# Greasy Helices, Charged Edges: A Nanobody on a Sigma-70 Domain

The target was a sigma-70 domain-containing protein of RNA polymerase from Bacillota, perhaps one domain of the full chain. Sigma factors guide RNA polymerase to promoters.

Target sequence: MAGFLSSLAFFIKQLSLLVSYVKNNAFPQPLSPSEEKYYLQRMAEGDLEARNLLIEHNLRLVAHIVKKFENTGEDQEDLISTGTIGLIKAIESFSEGKGTKLATYAARCIENEIFMSLDMHECNRMM

The binder was a nanobody, a single antibody domain that meets its target largely through three loops, CDR1, CDR2 and CDR3. Its residues were numbered straight along the chain, not by an antibody scheme.

Starting nanobody: QVQLQESGGGLVQPGGSLRLSCAASGDIDSILSVGWYRQSPGKQRELVATINSAGMTKHVYSVKGRFTISRENAKNAWYLQMNSLKPEDTGVYYCHADFVDLTESWGQGTQVTVSS

The predicted pose of the binder on its target:
Amino acid sequence: MAGFLSSLAFFIKQLSLLVSYVKNNAFPQPLSPSEEKYYLQRMAEGDLEARNLLIEHNLRLVAHIVKKFENTGEDQEDLISTGTIGLIKAIESFSEGKGTKLATYAARCIENEIFMSLDMHECNRMM
Amino acid sequence: QVQLQESGGGLVQPGGSLRLSCAASGDIDSILSVGWYRQSPGKQRELVATINSAGMTKHVYSVKGRFTISRENAKNAWYLQMNSLKPEDTGVYYCHADFVDLTESWGQGTQVTVSS
């Protein structure tokens, strides 16, 4: 129960931050390469706060990617939510040993999540 | 740095077809997605179609079934096949690339005019 409520509260916080950042065009600075490496190691050791911090400092990627769809008639809240899910999946699945930067991997995961969501909306509309 | 060069615009009658091409040079692996945008006079530039690095596509409803975005990896080129053109499709069409480092590039635009 407490773990579920804490995870839900974190997700809602990220959505609120994204809406604010998009409206104000102001994002937190990206982590330095050394900070990113440190928190990735802490997350691999099970540190949930390191995971949350990595997510928070990469929200700019979601904002950047969802912006291309803002005038397409898609619901802005759905785009932001889907993109945030993509970011969370990316952070949780990232593996340092592959030679890919976190931001590169996350950007691709966010975009893929959004594209898959748009395809599902297409299928549902055929009903 | 990636540079985009568009071609294929022109004047065409209603019901006709055009194929726009966008050739990219430079660091192609940094591209997240490519899209075609169009701008009619007095309006904002709007997305028409986009394709990501995995080959997934999205077309806006006003062009669905008539326009098809595609990619030719061997030539580092993207295409917009435009069929059944209507006067409301008239505008300047831009190739656009998003990059993994949050930068973007735009082509110079190519005019498409659909008129009797």

Every structure here, and every verdict on binding, came from computation; nothing was tested in the laboratory.

## The site and the starting contacts

The target's site was mostly helical. One stretch offered L61, H64, I65, K68 and F69; another ran from A103 to R125 and included A107, R108, E111, F115, M116, L118 and E122. A loop with N71, T72 and E74 lay at one edge. Greasy patches were thus bordered by charges of both signs.

In the starting nanobody, CDR1 placed L32 against the target's I65, A107, R108 and E111, while S33 hydrogen-bonded to K68 and E111. In CDR2, T50 packed on F69 and F115, and K58 paired with the acids E74 and E122. In CDR3, D98 formed a salt bridge with K68, V100 met T104, and L102 lay on R60, L61 and H64. This design was the first incumbent, the one each mutant had to beat.

## CDR1 and the tip of CDR3

The first mutant was L32S + S53W + L102I. The binder's L32 and L102 made the greasy contacts just described, while S53 only grazed the target's R108. It was binding to the target that was assessed, and the mutant was predicted to bind far less strongly than the incumbent, which stayed in place. The model did not settle on a reliable arrangement for the complex, so no new contacts could be read. Serine, small and polar, was probably a poor filler for the space L32 had occupied, though the three mutations were not separated.

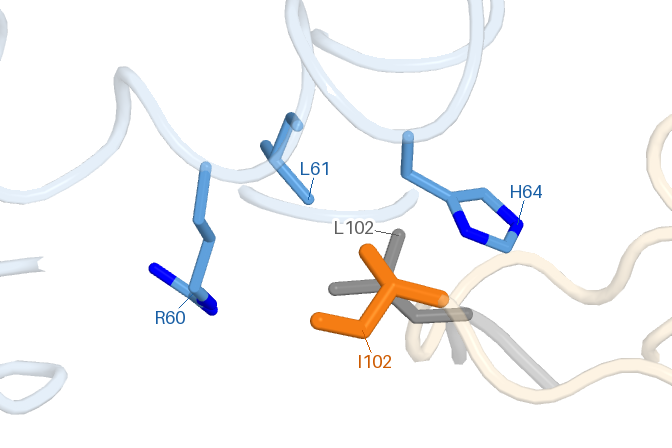
Close-up of L102I, with the old side chain in gray, the new one in orange and the target's R60, L61 and H64 in blue. These views use one predicted model apiece and draw its polar contacts as dashes; only those that persist from model to model count as bonds in the text.

Next came L32D + N52Y + L102Q. Besides the two leucines, this changed the binder's N52, which packed on the target's E111 and F115 and hydrogen-bonded to N112. The mutant was expected to bind the target much less tightly than the incumbent, which was kept. Again the modelled placement was too uncertain to show what the new residues touched. A likely contributor was D32, which would have brought a negative charge towards the target's E111.

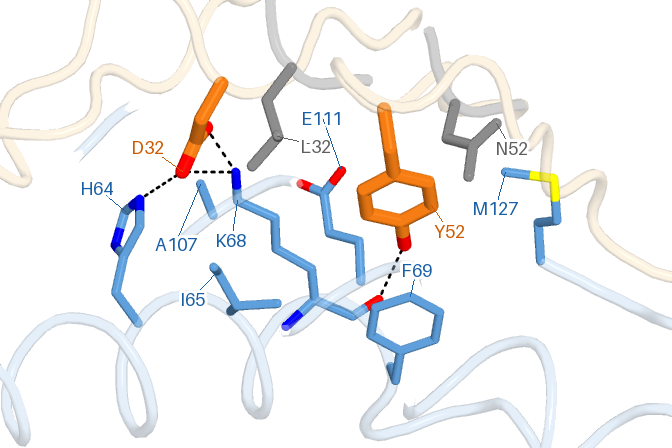
Close-up of L32D and N52Y, with the target's H64, I65, K68, F69, A107, E111 and M127.

The mutant D29P + V100P + T103L altered both loops. The binder's D29 had made a hydrogen bond to the target's R108 through its backbone, V100 had packed on T104, and T103 had lightly brushed H64. In terms of binding, this was predicted to be a large step backward from the incumbent, which remained. No dependable contacts emerged for the replacements. Proline restricts the backbone, so two of them may have disturbed the loops' shapes.

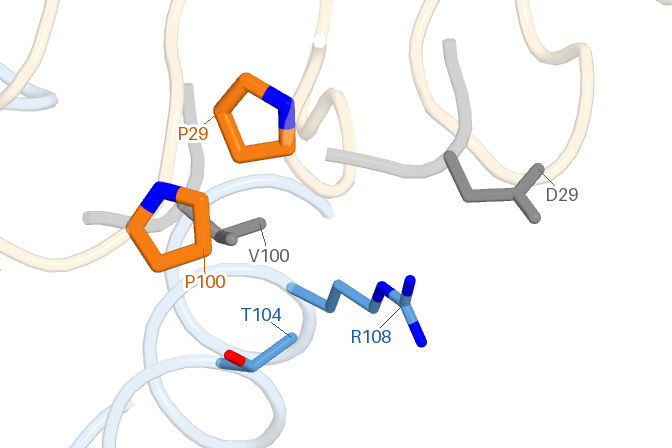
Close-up of V100P and D29P, with the target's T104 and R108.

The mutant D29Y + I31D + S33K stayed within CDR1. D29 held its backbone hydrogen bond to the target's R108, I31 scarcely met that same residue, and S33 hydrogen-bonded to K68 and E111. Predicted affinity for the target was greatly reduced, and the incumbent stood. The model gave no trustworthy view of the new contacts. Lysine at position 33 would have been far larger than serine and would have shared its positive charge with the target's K68, a plausible part of the problem.

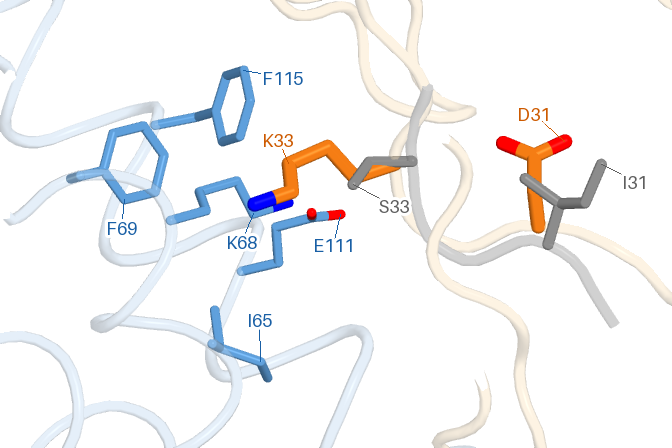
Close-up of S33K and I31D, with the mutant laid onto the earlier design's pose and the target's I65, K68, F69, E111 and F115.

The mutant L32K + S33I + S53Y changed the binder's greasy L32, the hydrogen-bonding S33 and the peripheral S53. In simulations of the complex, it was predicted to bind far less favorably than the incumbent, which was retained. Its position on the target was unresolved. Isoleucine's side chain cannot form hydrogen bonds, so I33 could not have replaced those S33 made to the target's K68 and E111; that loss may have contributed.

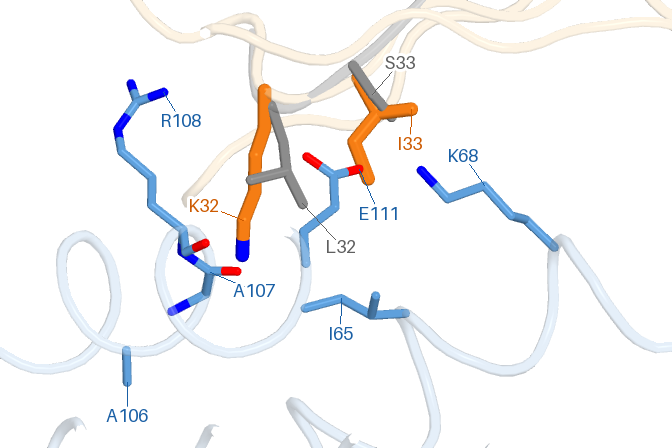
Close-up of L32K and S33I, with the mutant laid onto the earlier design's pose and the target's I65, K68, A106, A107, R108 and E111.

## Where CDR2 meets the loops on either side

The mutant S33T + T50N + F99I made three changes of modest size. S33 bonded to the target's K68 and E111, T50 packed on F69 and F115, and F99 made only slight contact with H64. When it came to this mutant, binding was predicted to get much worse, and the incumbent was unchanged. With no settled placement, the contacts did not explain so large a drop. Threonine can still form hydrogen bonds, so loss of that ability at position 33 was not an adequate account.

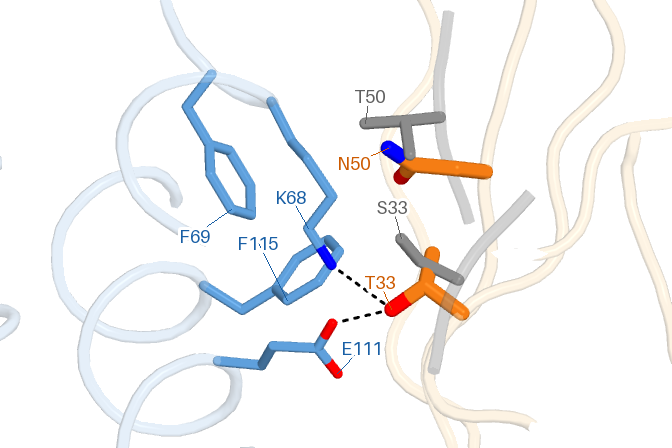
Close-up of S33T and T50N, with the target's K68, F69, E111 and F115.

The mutant N52K + D98Y + L102F touched CDR2 once and CDR3 twice. N52 had met the target's E111, F115 and N112, D98 had paired with K68, and L102 had packed on R60, L61 and H64. The mutant was predicted to bind the target far less strongly than the incumbent, which was kept. The new contacts could not be assigned with confidence. All three replacements were larger than the residues they displaced, so crowding was a possible cause.

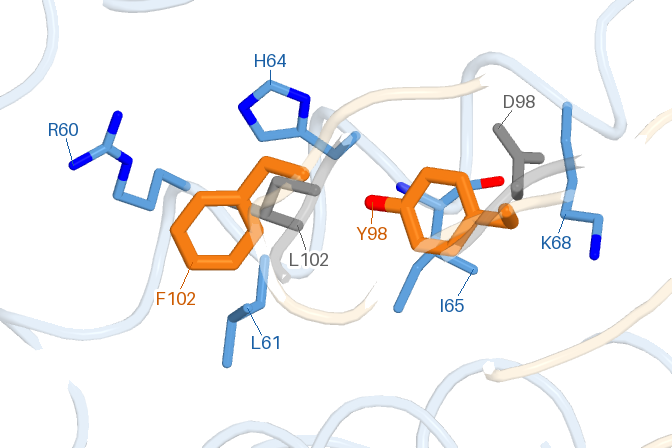
Close-up of L102F and D98Y, with the target's R60, L61, H64, I65 and K68.

The mutant L32R + M56W + D98Y exchanged the binder's L32, its K68-pairing D98, and M56, which packed on the target's F115 and M116. It was expected to bind the target much less tightly than the incumbent, and was not carried forward. The complex again lacked a reliable modelled arrangement. Arginine would have put a long, positively charged side chain where leucine had met I65 and A107, and near the like-charged R108, a likely source of strain.

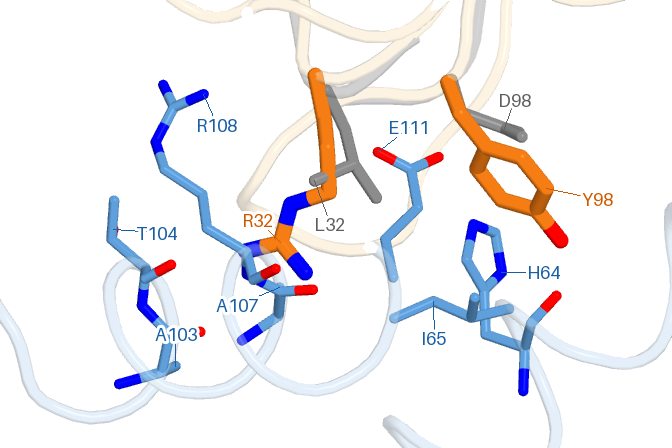
Close-up of L32R and D98Y, with the mutant laid onto the earlier design's pose and the target's H64, I65, A103, T104, A107, R108 and E111.

## The CDR2 edge and the CDR3 tip

The mutant T57R + K58F + V100L centered on the edge of CDR2. T57 barely met the target's F115 and D119; K58 made salt bridges with E74 and E122 and packed on L118; V100 lay on T104. In terms of binding, the mutant was predicted to be an improvement over the incumbent, and it became the new one. F58 now packed on F69, T72, E74, F115 and L118, while R57 and L100 kept much the same contacts as their predecessors. D98 also packed on H64. The aromatic ring probably suited the greasy surface well enough to offset the lost charge pairs, although the mutations were not tested singly.

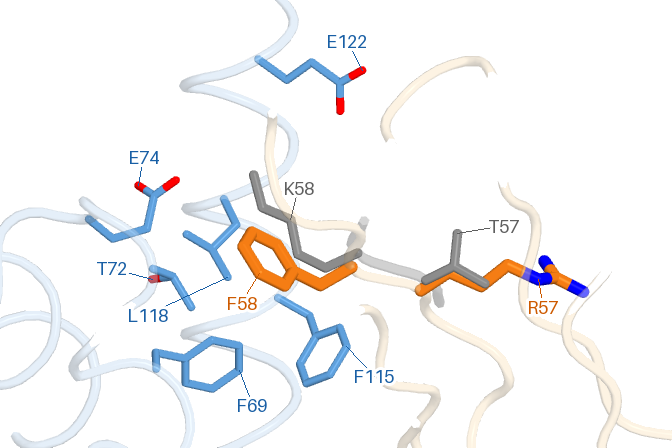
Close-up of K58F and T57R, with the target's F69, T72, E74, F115, L118 and E122.

The mutant R57T + L100V + L102M restored the starting residues at 57 and 100 and made a new change at 102. R57 had only light contact with the target's F115 and D119, L100 packed on T104, and L102 on R60, L61 and H64. Predicted affinity for the target improved, and this mutant became the incumbent, with F58 retained. M102 and V100 held the same contacts as the residues before them. The binder's Y61 gained packing and a hydrogen bond with R125, while F58 lost its contact with F115. Methionine's flexible, greasy side chain may have suited the CDR3 tip, but the contacts did not isolate its effect.

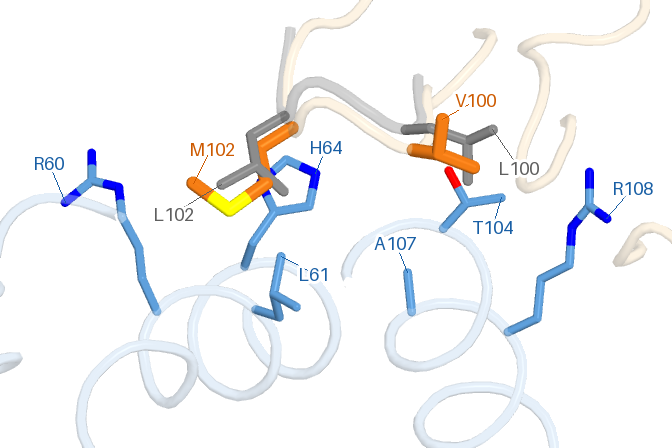
Close-up of L102M and L100V, with the target's R60, L61, H64, T104, A107 and R108.

The mutant L32P + M56F + T57N was built on that design. L32 still packed on the target's I65, A107, R108 and E111, M56 on N112, F115 and M116, and T57 only skimmed F115. In simulations of the complex, it was predicted to bind less favorably than the incumbent, which stayed. P32 kept no steady contact with the target, F56 lost M116, and N57 changed little. F58 regained F115 but lost T72 and E74; N52 also lost F115. New contacts from R45 to N71 and from Y61 to E122 evidently did not compensate. The loss of leucine's greasy contact was a probable reason.

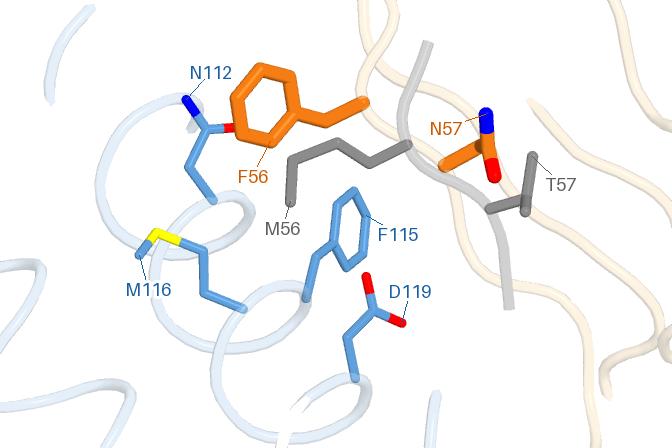
Close-up of M56F and T57N, with the target's N112, F115, M116 and D119.

## The central pocket and the K68 corner

The mutant L32F + S33Y + T50D changed three neighbors of the central site: L32 on its greasy patch, S33 bonded to the target's K68 and E111, and T50 against F69 and F115. When it came to this mutant, binding was predicted to get much worse, and the incumbent held. No stable picture of the new contacts was available. Phenylalanine is as greasy as leucine but bulkier, and tyrosine is much larger than serine, so lack of room was a reasonable suspicion.

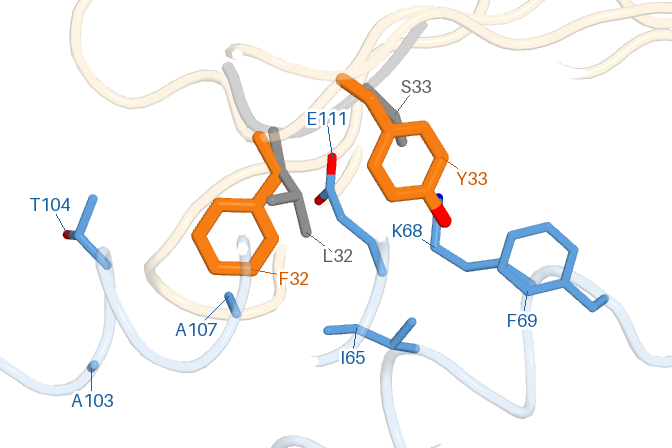
Close-up of L32F and S33Y, with the target's I65, K68, F69, A103, T104, A107 and E111.

The mutant L32H + N52K + V100N replaced L32, the N52 that met the target's E111, F115 and N112, and the V100 that packed on T104. It was predicted to bind the target far less strongly than the incumbent, which was retained. The modelled complex was too uncertain to list replacement contacts. Histidine and asparagine are more polar than the leucine and valine they replaced, and probably made poorer greasy contacts.

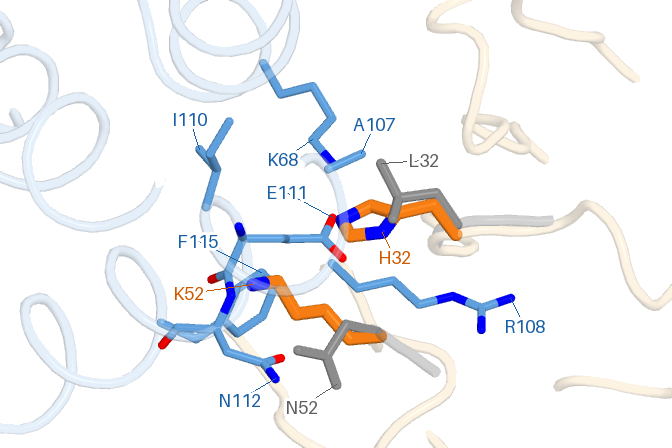
Close-up of L32H and N52K, with the mutant laid onto the earlier design's pose and the target's K68, A107, R108, I110, E111, N112 and F115.

The mutant D29G + F58Y + D98L reached all three loops. D29 now only lightly touched the target's R108; F58 packed on F69, T72, E74 and L118; D98 held a salt bridge with K68 and both packed on and hydrogen-bonded to H64. The mutant was expected to bind the target more tightly than the incumbent, and replaced it. Y58 kept F58's packing and added a hydrogen bond to E74. L98 packed on I65 and K68, T50 gained a hydrogen bond to K68, and M102 reached I65. Against this, Y61 lost its contacts with R125, and K64 came near that like-charged residue. Tyrosine's mix of ring and polar group probably suited this edge, but the gain could not be assigned to one mutation.

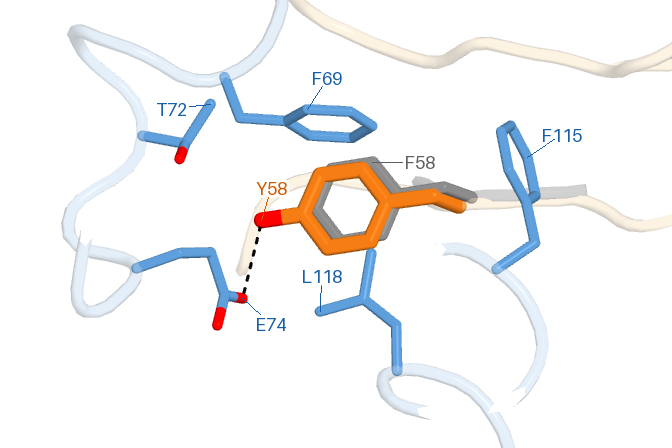
Close-up of F58Y, with the target's F69, T72, E74, F115 and L118.

The mutant L32N + A54M + L98M started from that design. L32 packed on the target's I65, A107, R108 and E111, A54 barely met N112, and L98 packed on I65 and K68. In terms of binding, this was predicted to be a step backward from the incumbent, which was kept. N32 retained only a hydrogen bond to E111. M98 added H64 to its contacts, M54 remained peripheral, and T50 lost its hydrogen bond to K68. The polar N32 probably could not replace leucine's greasy packing.

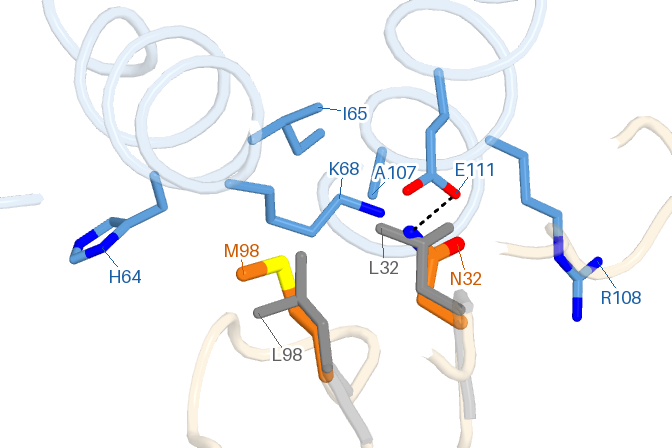
Close-up of L32N and L98M, with the target's H64, I65, K68, A107, R108 and E111.

## The assembled interface

The best design was therefore the D29G + F58Y + D98L mutant. It differed from the starting nanobody by D29G, K58Y, D98L and L102M, and was predicted to bind far more strongly, with a confidently modelled interface.

Final nanobody: QVQLQESGGGLVQPGGSLRLSCAASGDIGSILSVGWYRQSPGKQRELVATINSAGMTYHVYSVKGRFTISRENAKNAWYLQMNSLKPEDTGVYYCHALFVDMTESWGQGTQVTVSS

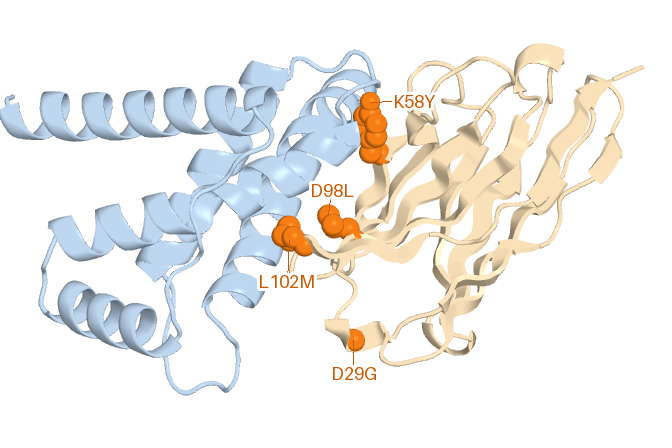
The whole final complex, with the target in pale blue, the binder in pale orange and the side chains that differ from the start as orange spheres.

## What this target wanted from a binder

The predictions favored leucine at binder position 32, facing the target's I65, A107, R108 and E111. Polar, charged, proline and bulkier aromatic replacements all came in mutants that fared worse, though always with other changes. Serine at 33 and asparagine at 52 were also best left alone: both made hydrogen bonds, and no mutant altering either advanced. Threonine at 50 and methionine at 56 likewise survived every comparison, with less certainty about why.

At position 58, the predictions favored an aromatic side chain against F69, T72 and L118, with tyrosine also able to hydrogen-bond to E74. At 98, leucine served beside I65 and K68 in the best design, whereas tyrosine appeared only in failed combinations. At 102, methionine was the favored greasy residue. Valine at 100 was sufficient against T104; leucine was tolerated, while proline and asparagine came in losing mutants.

The framework also mattered to the modelled contacts: L47 packed on F69 and T72, and K64 paired with E122, though neither was varied. The cautious course was to keep the center greasy and closely fitted, place polar groups where they could meet K68, E74, E111 or N112, and avoid proline in the contacting loops, excess bulk, or charge in place of L32.